Mutations in a minibinder against bacterial regulatory protein RecX

Target, RecX: MKPRSPAEEVRQAALRLLRYRDRSVREMRERLKKKGYDRNLIEREIERLIQERLLDDARFTGVWIRHKLAISHKGKRLIAAELGAKGIDAELFRKVWSEHLEDEIRSAREWALAHAKGYGLLELFERRGRIREGLYRRGYSQEAADAALKEIE

Starting binder: SLKERALEYIEMFRYLADPKLADRIIKHLRKKLEKFLKELKEKGETEEEFFLRMIKIITKFADFIDAGGKNLDKEMKET

Here is the predicted structure of the unmutated complex.
Amino acid sequence: MKPRSPAEEVRQAALRLLRYRDRSVREMRERLKKKGYDRNLIEREIERLIQERLLDDARFTGVWIRHKLAISHKGKRLIAAELGAKGIDAELFRKVWSEHLEDEIRSAREWALAHAKGYGLLELFERRGRIREGLYRRGYSQEAADAALKEIE
Amino acid sequence: SLKERALEYIEMFRYLADPKLADRIIKHLRKKLEKFLKELKEKGETEEEFFLRMIKIITKFADFIDAGGKNLDKEMKET
Repeated sequence: MKPRSPAEEVRQAALRLLRYRDRSVREMRERLKKKGYDRNLIEREIERLIQERLLDDARFTGVWIRHKLAISHKGKRLIAAELGAKGIDAELFRKVWSEHLEDEIRSAREWALAHAKGYGLLELFERRGRIREGLYRRGYSQEAADAALKEIE
Repeated sequence: SLKERALEYIEMFRYLADPKLADRIIKHLRKKLEKFLKELKEKGETEEEFFLRMIKIITKFADFIDAGGKNLDKEMKET
């Protein structure tokens, strides 16, 4: 039996990482570097994965935003910070984010409605203030928080 | 429908967690969904009230993953 080439070892490690979920170019590079692979082999494999559309930072960004809004109920500020840590620059984030404002509003509304019942004894003005503070802590933009609060009495 | 949206959200955990953890969370949340559906039918709960209860639990498990995902048995007991 012939051993795998070093290049094939890098590729198989990358494909295993992608089996679990999409990854940004930065995350893939960092994980392959942590495994101890040669820098030139890593960069060649990353280039190949990009050409094959197995790495795509714009697609990764969109998938990340959709999942974080839908099930994590985190808003724009927290999602931007997470994506920055994954190597997504602010320009790419803003471009992709422009397609998700309505999704952020829906996410904020869902969070607000699910958590509003705990404030039922407060006067309406105080209840809205508590919910706004919560939306801020979840990272929602002011625009999404304002839109969500219009749906609360 | 809000039931279909809740099921879609539950399946999204495959993206957020390693496969073994995701499978356990999905299985638990699908059991909760079935329990809440029975309560909706038996107790006159609205579909919106059902959905908001699911959203609360779904968000709690997403936060659990973001915090490191340790001690799943304790987290499932609390829901």

All structures and binding outcomes here are computational predictions, and none has been measured.

The starting binder serves as the first template, with Tyr9 mutated to Phe and Tyr15 to Trp. Tyr9 rests on target Ala70 and Ile71 and hydrogen-bonds to Glu110, while Tyr15 meets target Arg21 and His67. Predicted affinity falls, and both mutations are dropped. Trp15 adds target Val63 and Trp64, but Phe9 only grazes its partners, so looser packing there may outweigh the gain.

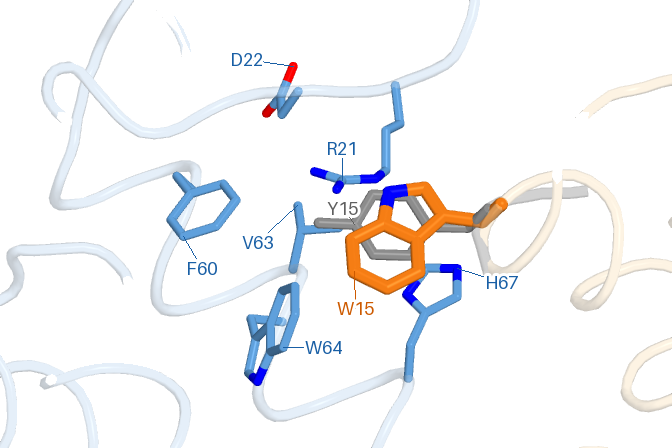
Tyr15 to Trp, old side chain gray and new orange, with target residues including Arg21, Trp64 and His67 in blue. In every panel, a dashed line is a polar contact in that particular model; the text counts only contacts that most of the models share.

Binder Arg5, which pairs with target Glu110 but sits near positive Arg106, changes to Lys, and Ile58, against target Ile71, to Leu. Predicted affinity rises, and this variant becomes the template. Lys5 has no lasting partner, Leu58 only brushes Ile71, and binder Tyr9 loses its hydrogen bond. These losses do not explain the gain, though reduced charge repulsion might contribute.

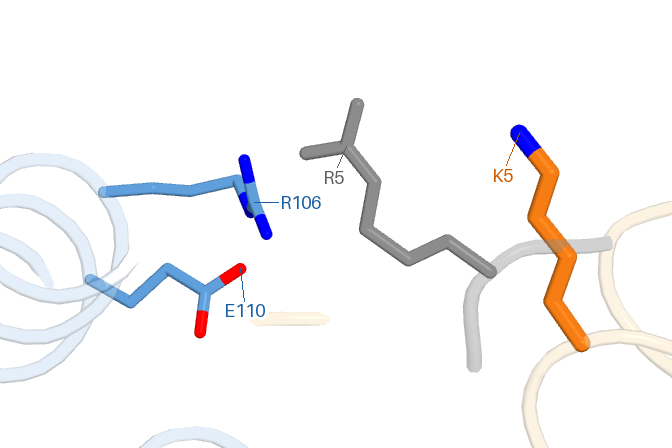
Arg5 to Lys, with target Arg106 and Glu110.

Ala62 to Asn and Asp63 to Glu alter the binder's packing against target Ile71 and Ser72 and its salt bridge to Arg138, respectively. Predicted affinity falls sharply, so the template stays. No reliable binding arrangement emerges; possibly the longer side chains do not fit.

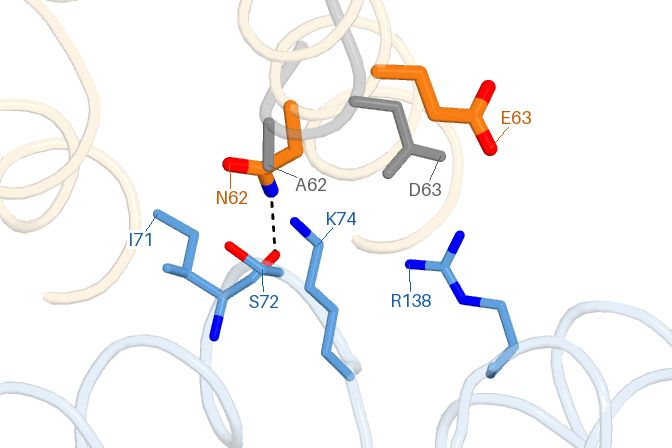
Ala62 to Asn and Asp63 to Glu, with target Ile71, Ser72 and Arg138.

The same Ala62 changes to Ser, along with Asp66 to Asn. Binder Asp66 forms salt bridges with target Lys68 and Lys74, near negative Glu82. The pair is predicted to destabilize the complex and is discarded. Ser62 hydrogen-bonds to target Ser72 and Asn66 to target Lys74, but these neutral bonds probably cannot replace the charge pairing.

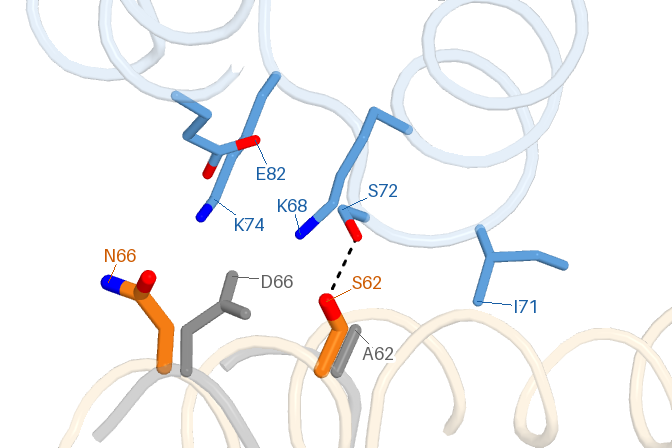
Ala62 to Ser and Asp66 to Asn, with target Lys68, Ser72 and Lys74.

Binder Met12, lying on target His67 and Ile71, changes to Ala, and Lys56, on target His115, to Glu. Predicted affinity falls, and neither is kept. Ala12 retains both partners, while Glu56 only skims target Ala114. The contacts do not show whether the smaller side chain or the reversed charge is responsible.

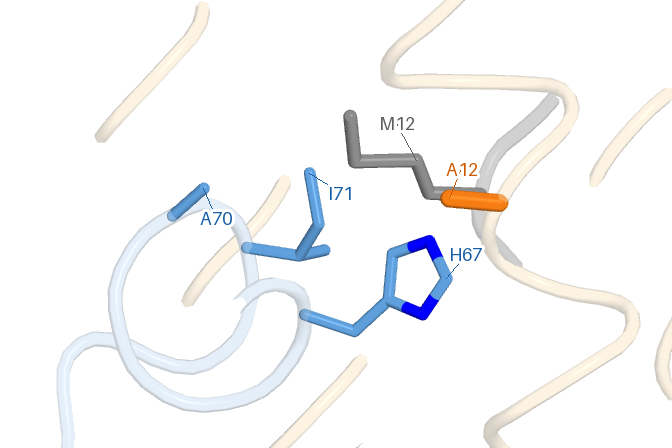
Met12 to Ala, with target His67, Ala70 and Ile71.

Tyr9 to Leu and Asp66 to Gly replace binder residues that touch target Ile71 and the target lysine pair, respectively. The variant is predicted to destabilize the complex and is set aside. Leu9 still reaches Ile71, but Gly66 holds nothing. The missing salt bridges are a likely cause, and glycine may also weaken the helix.

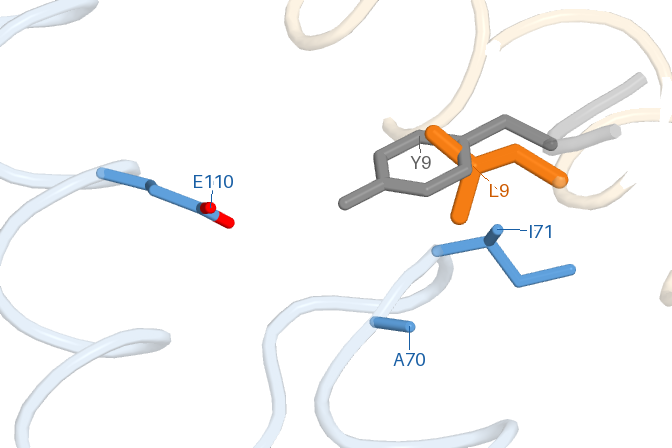
Tyr9 to Leu, with target Ala70, Ile71 and Glu110.

Binder Ile55, against target His73 and Glu110, changes to Lys, and Thr59, hydrogen-bonded to that histidine, to Arg. Predicted affinity falls steeply, and the template stands. Lys55 pairs with Glu110 and Arg59 leans on His73, but the binder shifts and its Leu52 leaves target Leu113 and Ala114. Long charged side chains seem to disturb the close fit of this helix.

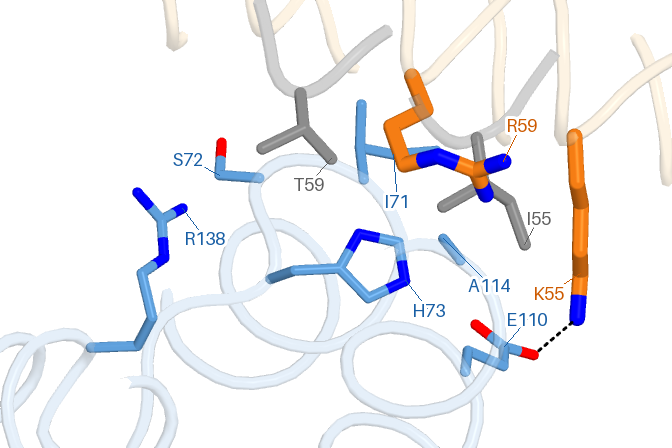
Ile55 to Lys and Thr59 to Arg, with target His73, Glu110 and Ala114.

Leu52 to Asn comes with Ala62 to Ile. Binder Leu52 covers target Leu113 and Ala114, and Ala62 adjoins target Ile71 and Ser72. The mutations are predicted to destabilize the complex greatly and are dropped. The binder's placement is uncertain, but lost hydrophobic contact at 52 and crowding at 62 are both plausible.

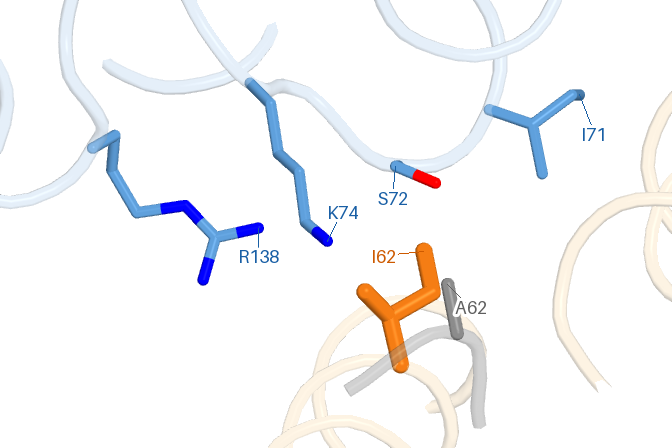
Ala62 to Ile, with target Ile71 and Ser72.

Binder Leu16, touching target Lys68 and Ile71, changes to Gln, and Asp66, paired with target Lys68 and Lys74, to Leu. Predicted affinity falls far below that of the template, which stays. The new contacts cannot be assigned with confidence. A polar group on a hydrophobic patch and a hydrophobic group between lysines could each be costly.

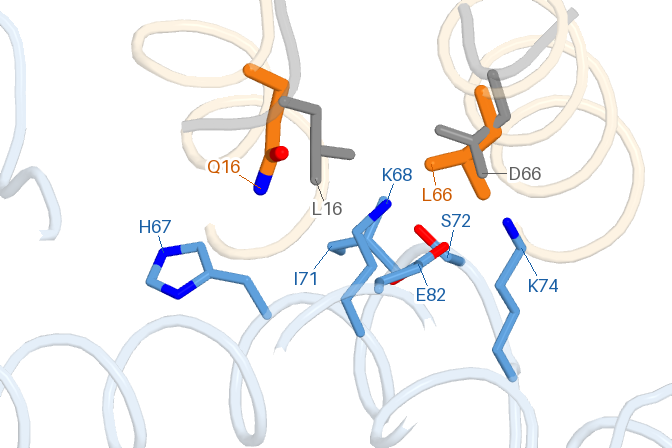
Leu16 to Gln and Asp66 to Leu, overlaid on the template's pose, with target Lys68, Ile71 and Lys74.

Met12 to Ala is combined with Leu16 to Phe. Both binder residues touch target Ile71, the first also His67 and the second Lys68. Predicted affinity is about unchanged, and the template remains. Ala12 keeps only His67, while Phe16 spans all these target residues, perhaps making up for the smaller neighbor. Binder Asp66 loses its bridge to Lys68.

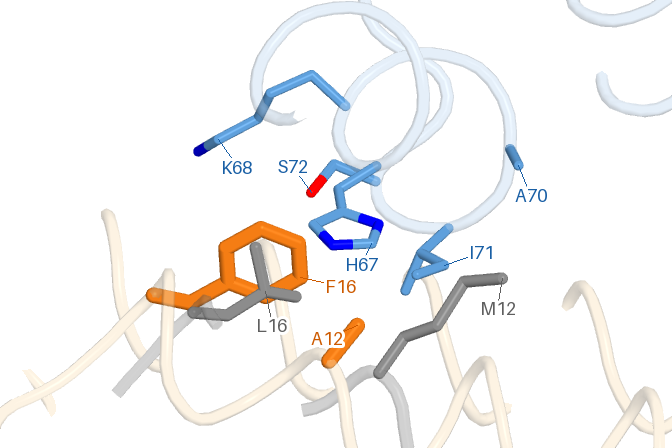
Met12 to Ala and Leu16 to Phe, with target His67, Lys68 and Ile71.

Binder Lys56, beside target His115, changes to Met, and Thr59, bonded to target His73, to Tyr. Predicted affinity falls, so neither carries forward. Met56 meets target Ala114, and Tyr59 lies against target His115 and Arg138. This packing may not repay the lost hydrogen bond.

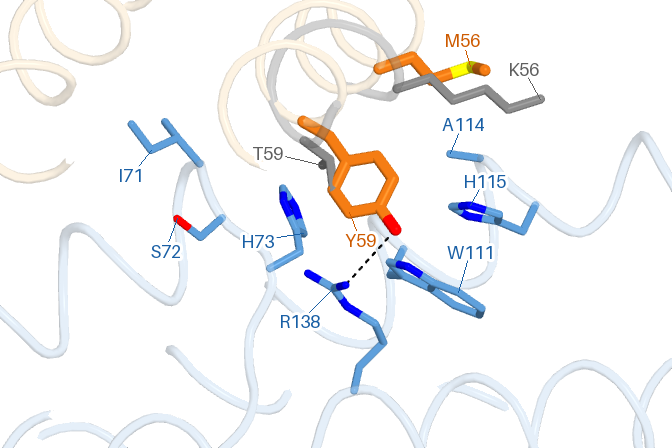
Lys56 to Met and Thr59 to Tyr, with target His73, Ala114, His115 and Arg138.

Leu16 to Tyr and Ile55 to Tyr replace the binder's aliphatic contacts with target Lys68 and Ile71, and with target His73 and Glu110. They are predicted to destabilize the complex severely and are discarded. No dependable pose results; a ring may be too bulky at 55, or a hydroxyl poorly placed at 16.

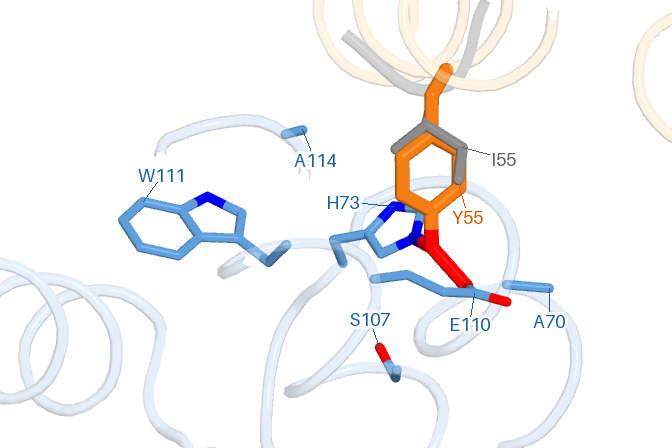
Ile55 to Tyr, with target His73, Glu110 and Ala114.

Binder Phe13, on target Ile71, changes to Leu, and loop residue Asp18, salt-bridged to target Arg31, to Val. Predicted affinity falls, leaving the template in place. Leu13 hardly reaches Ile71 and Val18 finds no stable partner, so either loss could account for the drop.

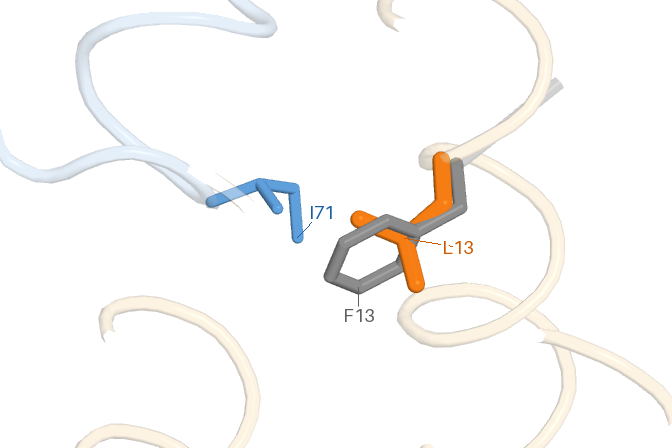
Phe13 to Leu, with target Ile71.

Tyr15 to Met accompanies Ile55 to Glu. Binder Tyr15 lies across target Arg21, Val63 and His67, and Ile55 against target His73 and Glu110. Predicted affinity falls sharply, and both are dropped. The modelled complex is too uncertain to read, but Glu55 could repel Glu110, and methionine lacks the ring's broad surface.

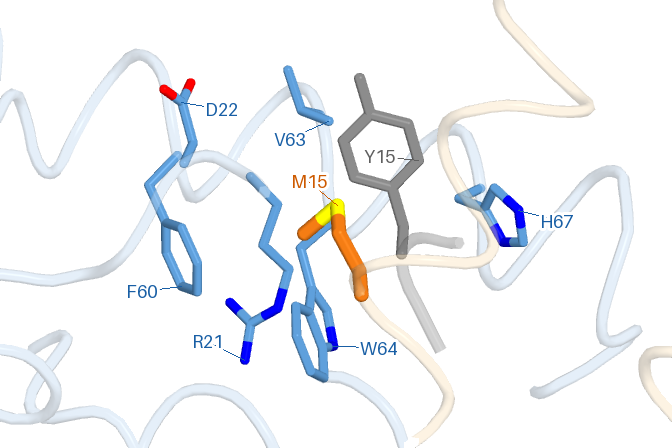
Tyr15 to Met, with target Arg21, Val63 and His67.

Binder Pro19, resting on target Tyr20, changes to Glu, and Leu58, in faint contact with target Ile71, to Tyr. The pair is predicted to stabilize the complex and enters the template. Glu19 keeps Tyr20 and adds salt bridges to target Arg23 and Arg31, while Tyr58 settles against Ile71. Binder Tyr9 and Met12 also regain target Ala70. Complementary charge and fuller packing may both help.

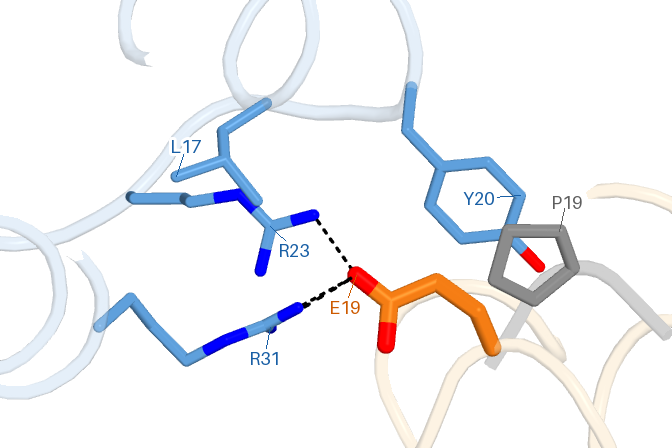
Pro19 to Glu, with target Tyr20, Arg23 and Arg31.

On this template, Leu16, against target Lys68 and Ile71, changes to Phe, and Lys56, now on target Ala114, to Ala. Predicted affinity holds roughly level, and neither is adopted. Phe16 makes only light contacts and Ala56 none that persist, suggesting that the lysine's packing is dispensable here.

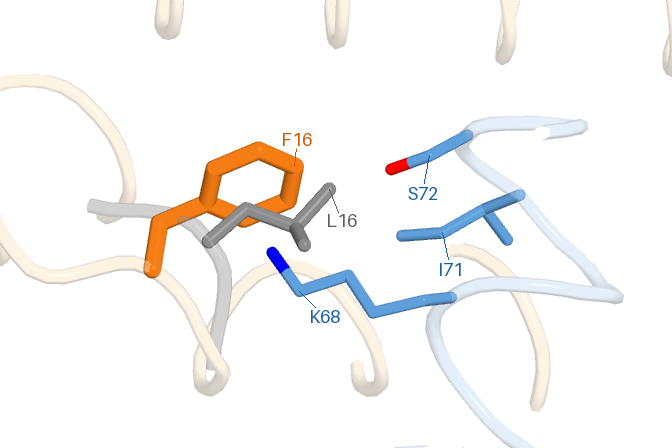
Leu16 to Phe, with target Lys68, Ile71 and Ser72.

Met12 to Ala and Leu16 to Phe recur, with binder Met12 now on target His67, Ala70 and Ile71, and Leu16 on target Lys68 and Ile71. The complex is predicted to be about as stable, so the template stays. Ala12 retains just His67, and Phe16 covers His67, Lys68 and Ile71, again consistent with compensation. Binder Thr59 loses its bond to target His73.

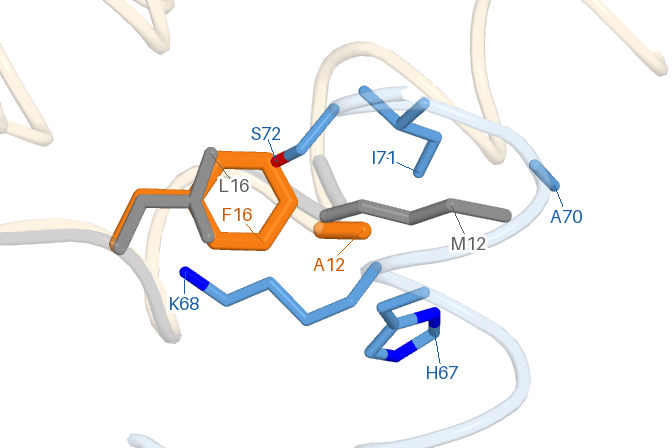
Met12 to Ala and Leu16 to Phe, with target His67, Ala70 and Ile71.

Leu16 to Phe is paired with Arg24 to Lys. Binder Leu16 touches target Lys68 and Ile71, whereas Arg24 has no regular partner. Predicted affinity is essentially the same, and the template is retained. Lys24 stays unengaged and Phe16 adds target Trp64 and His67, so wider contact here apparently brings little by itself.

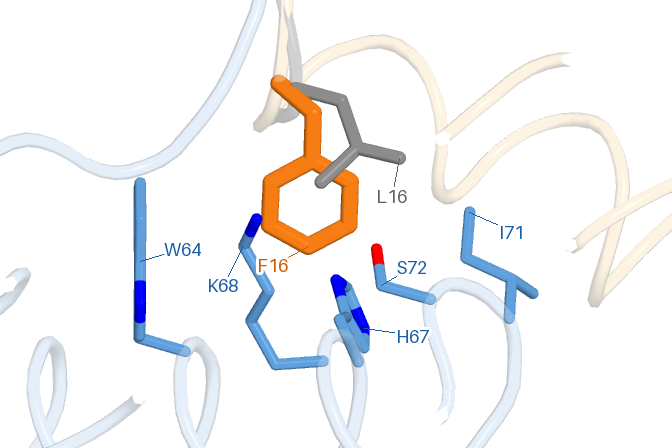
Leu16 to Phe, with target Trp64, His67, Lys68 and Ile71.

The best design overall carries Arg5 to Lys, Pro19 to Glu and Ile58 to Tyr, the last by way of Leu. Its predicted affinity is far above the starting binder's, and its interface is modelled with confidence.

Final binder: SLKEKALEYIEMFRYLADEKLADRIIKHLRKKLEKFLKELKEKGETEEEFFLRMIKIYTKFADFIDAGGKNLDKEMKET

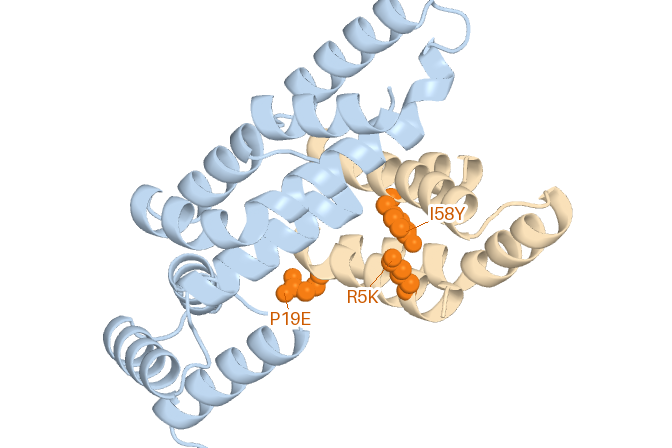
The final complex, with RecX pale blue, the binder pale orange and side chains that differ from the start as orange spheres.

The predictions favor a binder that surrounds target Ile71 with hydrophobic and aromatic side chains, here Tyr9, Met12, Phe13, Leu16 and Tyr58, with binder Tyr15 spread over target Arg21, Val63, Trp64 and His67. Binder position 16 accepts Leu or Phe, and Ala12 is tolerated alongside Phe16. On the binder's third helix, they favor aliphatic Leu52 and Ile55, a compact hydrogen-bonding Thr59 by target His73, and a small Ala62 against target Ser72.

They also favor acids facing the target's basic residues: Glu19 for target Arg23 and Arg31, Asp63 for target Arg138, and Asp66 for target Lys68 and Lys74. They disfavor enlarging binder position 62, putting charge or a ring at 55, adding bulk at 59, placing polar groups at 16 or 52, and removing the acid at 66. Because the mutations come in pairs, these preferences for single positions remain inferences.